# Recognition of a Helical Face on a Flavodoxin-Domain Protein by a Nanobody

The target was a flavodoxin domain-containing protein from *Neglectibacter timonensis*; the sequence shown may be one domain of it. Flavodoxin-like domains are compact folds that typically bind a flavin cofactor.

Target sequence: MKTLILYHSKTGFTERYAKWLAEALQGDCVPFQNRRKIDLSLYDRVVFGAGCHAGTIRKLKWLKDNLPKLAGKRVAVFCTGAMPPGSPEIERLLNGSFTPEEQNRLRAFYLWGGINYERMGLADRTLMSIFRKMLNKEQWEEQKEMAKAIAKSFDRTNPAYLEPLKEYLRADP

The site lay mostly on helices. Leu127, Ile130, Phe131 and Met134 of the target offered a greasy surface, bordered by charged residues: Glu89 and Arg92 on one side, Lys133, Lys137 and Glu138 on another. Ala54, Gly55, Met83 and Trp140 contributed from loops.

The binder was a nanobody, numbered here sequentially along its chain. It began as the first incumbent, the design each mutant had to beat.

Starting binder sequence: QVQLVESGGGLVQAEGSLRLSCLVSGDIFSLFGIGWYRQAPGKQREFVARIFFGVFIFYADSVRGRFTISKDNSKKTLYLQMGSLQPEDTAVYYCRLIGLKDYWGQGTQVTVSS

Folding the sequences together gives this model.
């Protein structure tokens, strides 16, 4: 059984999960910029990993455009983000990313990553600054706690978060 | 260029409902903050509701529980479902795209009669 892990990573969290997963499944780990070198017909299982930002999973259009070529294969998506597991924002992200028809063709997972301000581009850093300023103007304790939690870089990646995704990929047909 | 066009305003009786729409032209609809603001006659423009990063939803206290903000990325449209409307909700309602540059729509009038 041959596995492809295709990933898009800007600050390294998605790449780390993709490499851990590839090691665990003995899969081919390919960065998104090399996607045109891939022969999808060679694979039984396809994993697409990307960061979530601005309420979207990055590069998801490529995956959706290629779903017809993935017929008969087991398809998983994972996205990485700064939100703790169980956050209601995660459900909104996943429900907004896929139609019910697409959800019959794939399974999506959220993996806790982090924030790496030192590797962010200027545009993303500016948007985070605007967001933090808005949170600090709110009177509610929850928004103040969120502003504190995202004030500095942090890393919550953990290979244990991959276990449900590995179970899905290893399940019998 | 980015343009924001509001629609759905009008005259409604107290306790009534309206749904406002904001169509966003351009490539940046889904990336940043987007929301609704309003300005009553003789008052400063005030925040109503916003979605930030597509998933973080915020409401002004005066509308919490009565108004619902949502968006449809495929249609590039932001919505404000307004329920239990009161005369003090009478204002021009503006759509605002919040990000590296701020963009404002021209506004749509909502009038709530007693």
């Amino acid at each position: 059984m041959k596995t492809l892990i295709l990933y898009h990573s800007k600050t390294g969290f998605t790449e780390r999960y993709a490499k851990w997963l590839a090691e665990a499944l003995q899969g081919d780990c390919v960065p998104f910029q090399n996607r045109r070198k891939i022969d999808l017909s060679l694979y039984d299982r396809v994993v697409f990993g990307a960061g979530c930002h601005a309420g979207t999973i990055r590069k998801l259009k490529w995956l959706k455009d290629n779903l017809p070529k993935l017929a008969g294969k087991r398809v998983a998506v994972f996205c990485t983000g700064a939100m703790p597991p169980g956050s209601p924002e995660i459900e909104r992200l996943l429900n907004g990313s896929f139609t019910p028809e697409e959800q019959n063709r794939l399974r999506a997972f959220y993996l806790w990553g982090g924030i790496n301000y030192e590797r962010m581009g200027l545009a993303d850093r500016t948007l985070m600054s605007i967001f933090r300023k808005m949170l600090n103007k709110e009177q509610w304790e929850e928004q103040k706690e969120m502003a504190k939690a995202i004030a500095k870089s942090f890393d919550r990646t953990n290979p244990a978060y991959l276990e449900p995704l590995k179970e899905y990929l290893r399940a019998d047909p | 260029q980015v343009q924001l066009v509001e629609s759905g305003g009008g005259l409604v009786q107290a306790e009534g409902s309206l749904r406002l729409s904001c169509l966003v032209s351009g490539d940046i609809f889904s990336l940043f903050g987007i929301g609704w603001y309003r300005q009553a006659p003789g008052k400063q423009r005030e925040f109503v509701a916003r979605i930030f990063f597509g998933v973080f939803i915020f409401y002004a206290d005066s509308v919490r529980g009565r108004f619902t903000i949502s968006k449809d990325n495929s249609k590039k449209t932001l919505y404000l479902q307004m329920g239990s409307l009161q005369p003090e909700d009478t204002a021009v309602y503006y759509c605002r795209l919040i990000g590296l540059k701020d963009y404002w729509g021209q506004g749509t009038q909502v009038t709530v009669s007693s």

The structures and outcomes below were all computed by a prediction model, not measured, and real binding may differ.

## 1. Isoleucine in place of Val55

Scored with isoleucine in place of Val55, the mutant received a predicted verdict of gain and became the incumbent. Val55, in CDR2, had packed against the target's Glu89, Arg92 and Leu93, while its backbone hydrogen-bonded to Arg92. Ile55 kept all of this and added Gly55 and Met83 of the target. The extra bulk of isoleucine probably filled the spot more fully.

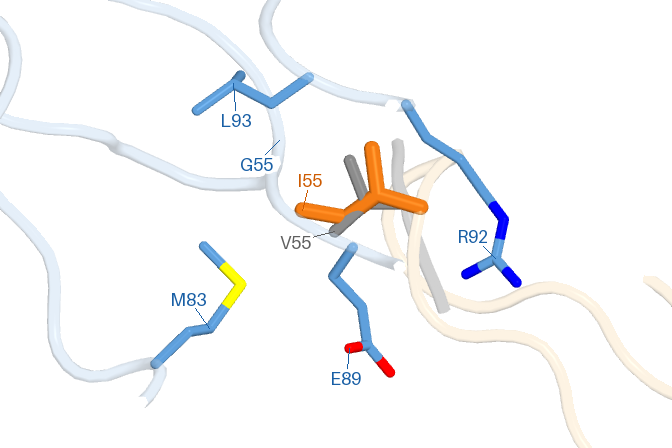
Isoleucine in place of Val55, with the old side chain in gray, the new one in orange, and the target's Gly55, Met83, Glu89, Arg92 and Leu93 in blue. Each close-up shows one of several predicted models, with close polar atoms joined by dashes; some don't hold up in repeat predictions, and the text doesn't count them.

## 2. Leucine in place of Phe56 and tyrosine in place of Phe58

Given leucine in place of Phe56 together with tyrosine in place of Phe58, the model expected diminished binding, and the incumbent stood. Phe56 had packed on the target's Met83, Glu89, Phe131 and Met146; Phe58 had covered Phe131, Leu135, Gln143 and Met146. Neither replacement could be placed with confidence. Losing one aromatic ring and adding a polar hydroxyl to the other may both have hurt, but the pair cannot be separated here.

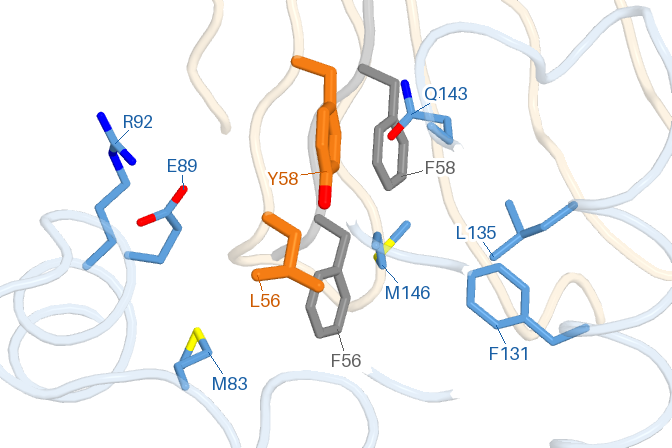
Leucine in place of Phe56 and tyrosine in place of Phe58, near the target's Met83, Phe131, Leu135, Gln143 and Met146.

## 3. Leucine in place of Ile57

With leucine in place of Ile57, the predicted affinity of the binder for the target stayed about where it was, and the mutation was not kept. Ile57, in CDR2, had rested against the target's Arg92, and Leu57 did the same. The two side chains are isomers of equal size and similar greasiness, which plausibly explains the even result.

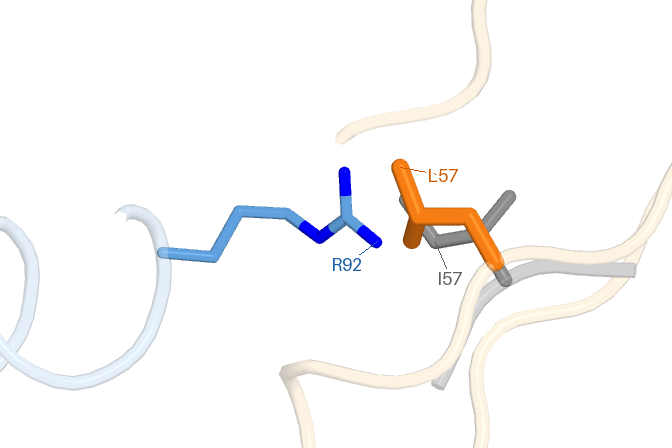
Leucine in place of Ile57, beside the target's Arg92.

## 4. Isoleucine in place of Tyr59

A note on isoleucine in place of Tyr59: the mutation was predicted to leave affinity for the target much as it was, and the incumbent was retained. Tyr59 sat at the rim of CDR2, with only a marginal touch on the target's Trp140. Ile59 had no lasting contact at all. So little was at stake here that the side chain's identity probably mattered little.

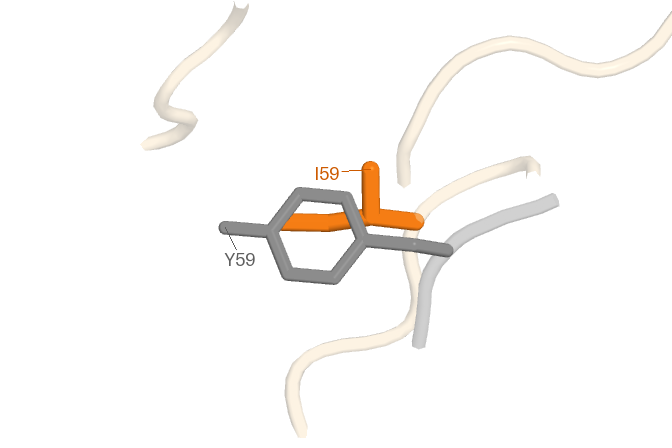
Isoleucine in place of Tyr59, with no target residue close enough to be drawn.

## 5. Phenylalanine in place of Ile55

When phenylalanine was put in place of Ile55, binding was predicted to go down, and by a large margin; the incumbent remained. Ile55 had packed among the target's Gly55, Met83, Glu89, Arg92 and Leu93, with its backbone bonded to Arg92. Phe55 found no reliable position. Since isoleucine had improved on valine here, the likeliest reading is that the spot welcomes a medium-sized aliphatic side chain but not a bulky ring.

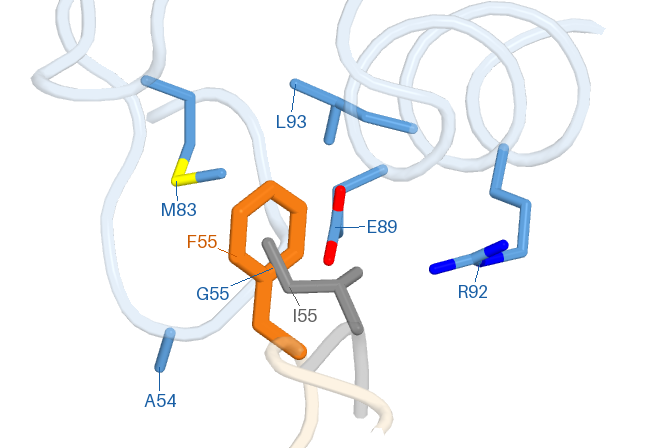
Phenylalanine in place of Ile55, near the target's Ala54, Gly55, Met83, Glu89, Arg92 and Leu93.

## 6. Isoleucine in place of Phe52 and leucine in place of Phe53

Scored with isoleucine in place of Phe52 and leucine in place of Phe53, the mutant drew a predicted verdict of heavy loss, and neither mutation was kept. Phe52 had lain on the target's Ile130, Phe131 and Met134, and Phe53 on Ala54 and Phe131. Both new side chains were left without a trustworthy placement. They remained greasy, so the loss of aromatic surface is a plausible cause, though the share owed to each position is unknown.

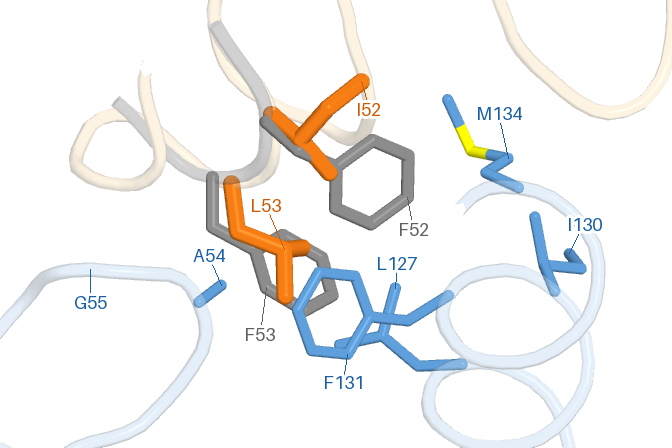
Isoleucine in place of Phe52 and leucine in place of Phe53, near the target's Ala54, Leu127, Ile130, Phe131 and Met134.

## 7. Histidine in place of Phe32 and leucine in place of Arg96

Given histidine in place of Phe32 together with leucine in place of Arg96, the model expected improved binding, and both mutations entered the incumbent. Phe32, in CDR1, had packed on the target's Leu127 and Ile130; His32 only grazed Ile130. In CDR3, Arg96 had made no steady contact, and Leu96 came just within reach of Lys137. Elsewhere, the binder's Tyr37 gained a hydrogen bond to Glu138 and its Asp102 a salt bridge with Lys137, while Phe53 lost Phe131. Removing a positive charge near Lys137 may have helped, but the two mutations were never tested apart.

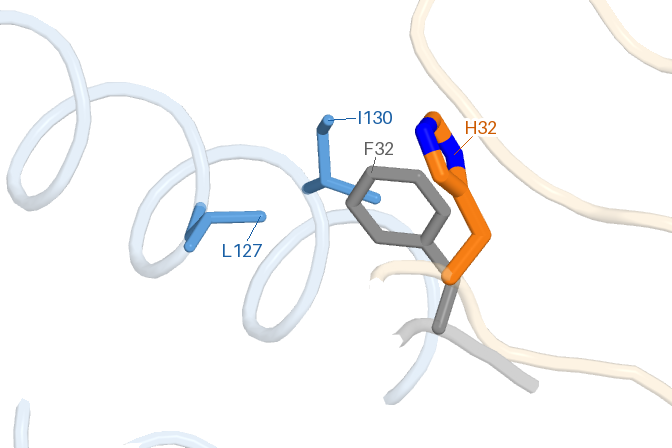
Histidine in place of Phe32, near the target's Leu127 and Ile130.

## 8. Phenylalanine in place of Leu31

With phenylalanine in place of Leu31, the predicted affinity of the binder for the target rose, and the mutation was carried forward. Leu31, in CDR1, had scarcely met the target's Leu127, and Phe31 made no steady contact of its own. Its neighbor His32 now packed on Leu127, however, and Leu96 on Lys137, while the binder's Asp61 let go of Trp140. Any benefit may therefore have been indirect; the contacts do not settle how it arose.

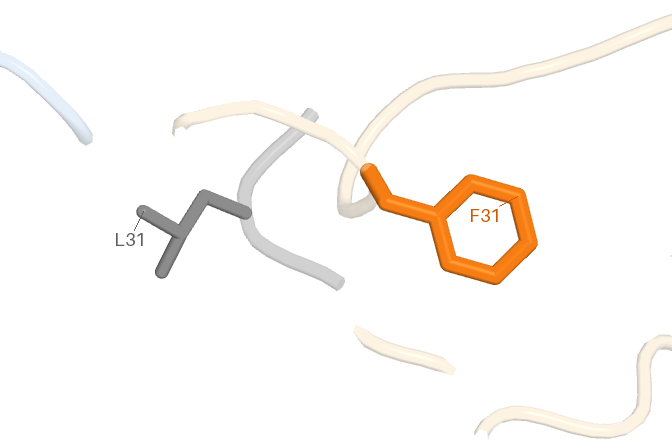
Phenylalanine in place of Leu31, with the old binder laid onto the new pose and no target residue close enough to be drawn.

## 9. Glutamate in place of Phe53

A note on glutamate in place of Phe53: the mutation was predicted to leave affinity for the target about as it was, so the incumbent stayed. Phe53 had packed on the target's Ala54, Leu127 and Phe131; Glu53 kept only Ala54. The binder's Phe52 picked up Leu127 but gave up Ile130, and Ile55 lost Met83. Trading an aromatic ring for a charge would ordinarily look costly at a greasy surface, and these contacts do not explain why it was not.

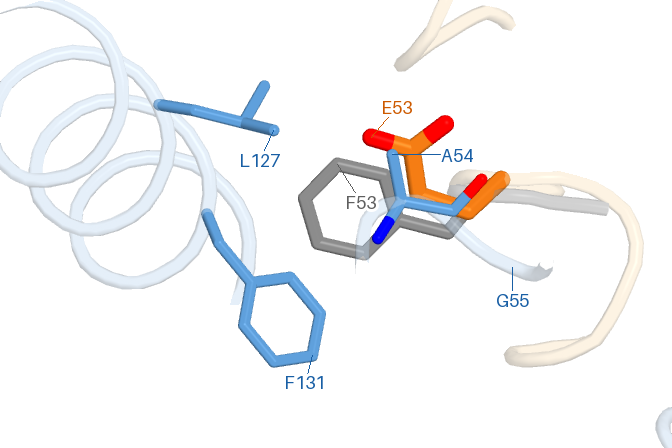
Glutamate in place of Phe53, near the target's Ala54, Gly55, Leu127 and Phe131.

## 10. Serine in place of Phe29

When serine was put in place of Phe29, binding was predicted to go down sharply, and the incumbent held. Phe29, in CDR1, had packed on the target's Thr126 and Leu127. Ser29 made no steady contact, and Phe52 and Ile55 also lost partners, Ile130 and Met83. A new salt bridge from the binder's Arg64 to Glu142 evidently did not compensate. Serine is small and polar, and probably could not replace the greasy surface of the ring.

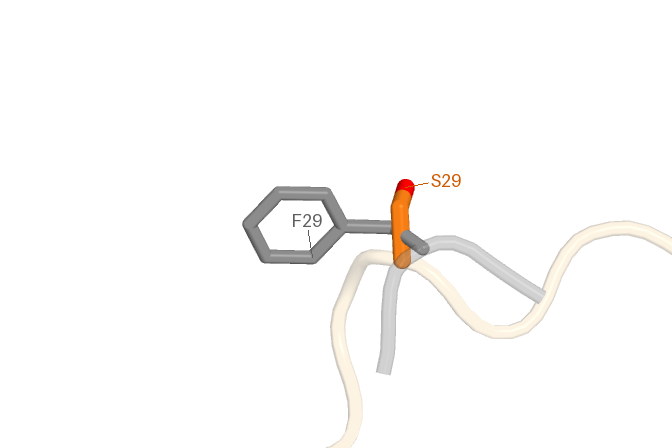
Serine in place of Phe29, with the old binder laid onto the new pose and no target residue close enough to be drawn.

## 11. Glutamate in place of Leu100

Scored with glutamate in place of Leu100, the mutant earned a predicted verdict of gain and became the incumbent. Leu100, in CDR3, had packed on the target's Thr126 and Ile130, and Glu100 touched the same two residues. The contact list thus shows no direct cause. One possibility is that a negative charge suited a neighborhood containing the target's Lys133, although no salt bridge was seen.

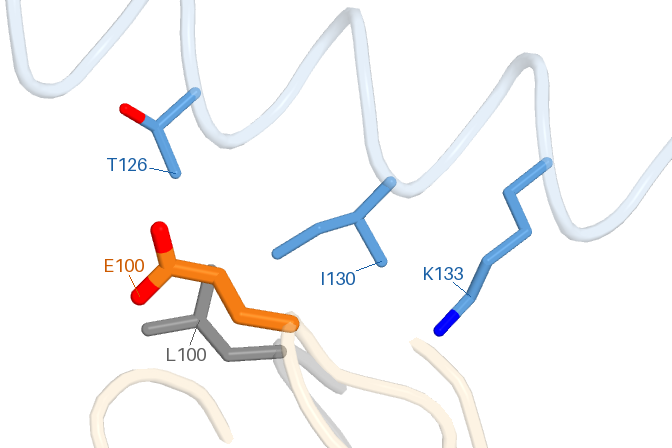
Glutamate in place of Leu100, near the target's Thr126, Ile130 and Lys133.

## 12. Tyrosine in place of Arg50

Given tyrosine in place of Arg50, the model expected diminished binding, and the mutation was dropped. Arg50, in CDR2, had packed on the target's Met134, formed a salt bridge with Glu138, and hydrogen-bonded to Gln143 and to the backbone of Met134. Tyr50 retained only the packing on Met134. Phe58 gained Met146, but this was evidently not enough. Tyrosine carries no positive charge to answer Glu138, which likely accounts for much of the loss.

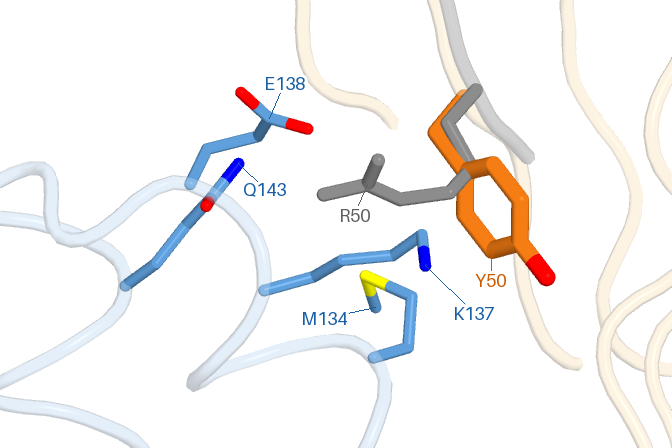
Tyrosine in place of Arg50, near the target's Met134, Lys137, Glu138 and Gln143.

## 13. Aspartate in place of Gly99

With aspartate in place of Gly99, the predicted affinity of the binder for the target rose, and the mutation joined the incumbent. The backbone of Gly99, in CDR3, had hydrogen-bonded to the target's Lys133, and that of Asp99 did likewise. Glu100 lost its packing on Ile130. The added negative charge may have favored the approach to Lys133, but no new salt bridge appeared to confirm it.

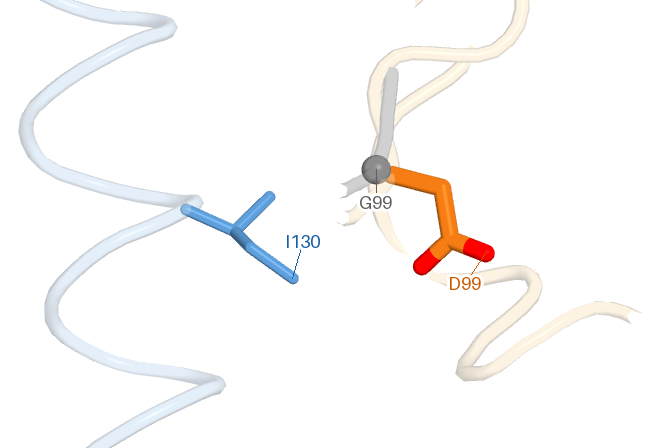
Aspartate in place of Gly99, near the target's Ile130.

## 14. Tryptophan in place of Phe58

A note on tryptophan in place of Phe58: the mutation was predicted to leave affinity for the target about as it was, and the incumbent stayed. Phe58 had packed on the target's Met134 and Gln143. Trp58 kept both and reached Leu135 and Trp140 as well. The larger ring was evidently accommodated, yet the contacts do not say why the wider reach brought no advantage.

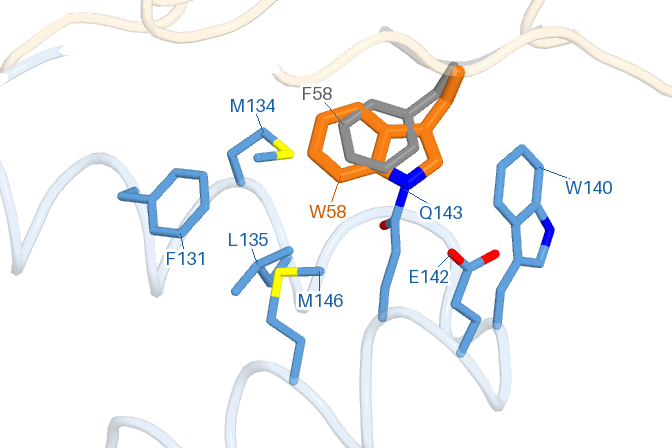
Tryptophan in place of Phe58, near the target's Met134, Leu135, Trp140 and Gln143.

## 15. Glutamate in place of Ile57

When glutamate was put in place of Ile57, binding was predicted to go down, and the incumbent was kept. Ile57 had packed on the target's Arg92, and so did Glu57. Opposite charges might have been expected to pair, but no salt bridge formed. Leucine had been tolerated here, so the spot probably prefers a greasy side chain to a charged one.

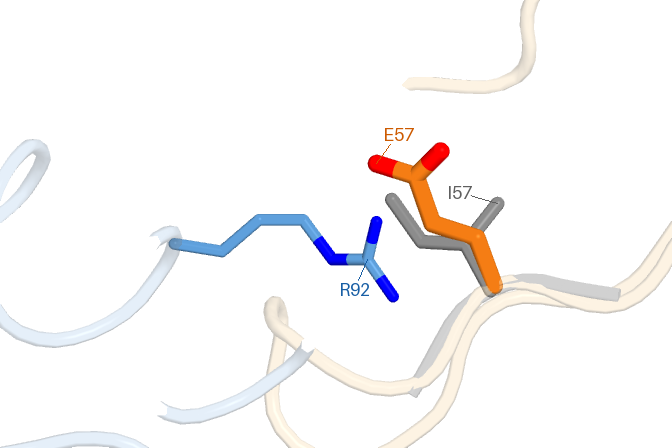
Glutamate in place of Ile57, beside the target's Arg92.

## 16. Methionine in place of Arg50 and glutamate in place of Asp102

Scored with methionine in place of Arg50 and glutamate in place of Asp102, the mutant met a predicted verdict of severe loss, and neither mutation was kept. Arg50 had packed on the target's Met134 and paired with Glu138; Met50 merely brushed Leu127. Asp102, in CDR3, had bridged to Lys133 and Lys137; Glu102 was left near Ala123. The whole binder shifted, and Phe29 lost Thr126, Leu127 and Ile130. Methionine cannot replace arginine's charge, but the two mutations' effects cannot be divided.

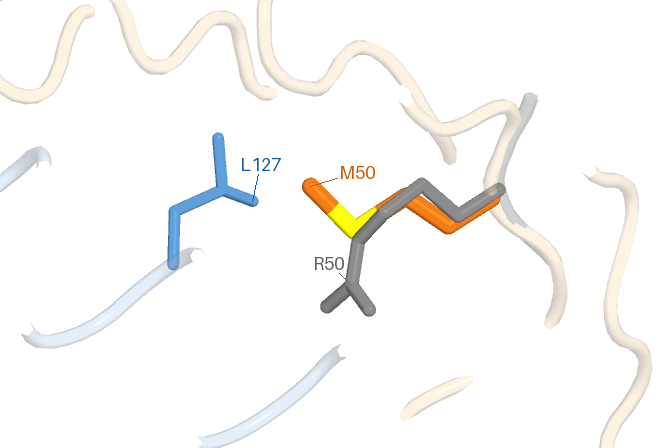
Methionine in place of Arg50, with the old binder laid onto the new pose, near the target's Leu127.

## The final incumbent

The best design overall was the mutant with aspartate in place of Gly99, which also carried Phe31, His32, Ile55, Leu96 and Glu100. It was predicted to bind far better than the starting design, with a confidently modelled interface.

Final binder sequence: QVQLVESGGGLVQAEGSLRLSCLVSGDIFSFHGIGWYRQAPGKQREFVARIFFGIFIFYADSVRGRFTISKDNSKKTLYLQMGSLQPEDTAVYYCLLIDEKDYWGQGTQVTVSS

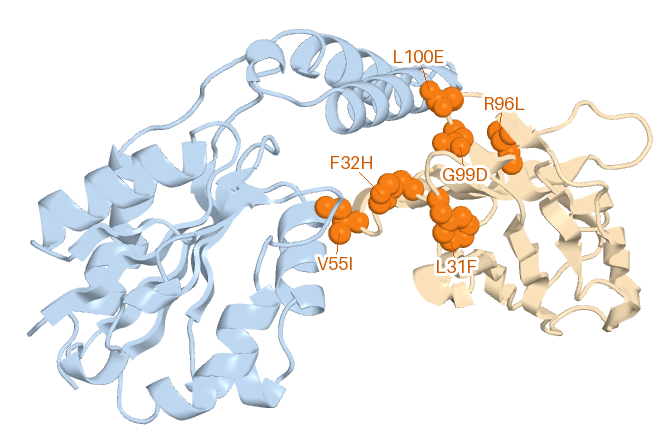
The whole final complex, with the target in pale blue, the binder in pale orange, and the side chains that differ from the start as orange spheres.

## What this target wants from a binder

The predictions favored a greasy core with charges placed around it. Phe29 belonged on Thr126 and Leu127 of the target, and a small polar serine there was costly. At position 55, isoleucine was preferred to valine, and phenylalanine was to be avoided. Position 57 accepted isoleucine or leucine, but not glutamate.

The other aromatic positions call for more caution. Phe52 and Phe56 covered much of the greasy surface, but were changed only alongside a neighbor. Position 53 tolerated glutamate when changed alone, and position 58 accepted tryptophan. Tyr59, at the rim, mattered little.

Among the charges, Arg50 was best kept opposite Glu138: tyrosine weakened predicted binding on its own, and methionine did so in company. Asp102 faced Lys133 and Lys137 and seems worth keeping, though it was never tested alone. Acidic residues at positions 99 and 100, close to Lys133, were each favored. His32 and Leu96 helped as a pair, and Phe31 helped without a steady contact of its own, so their reasons remain open.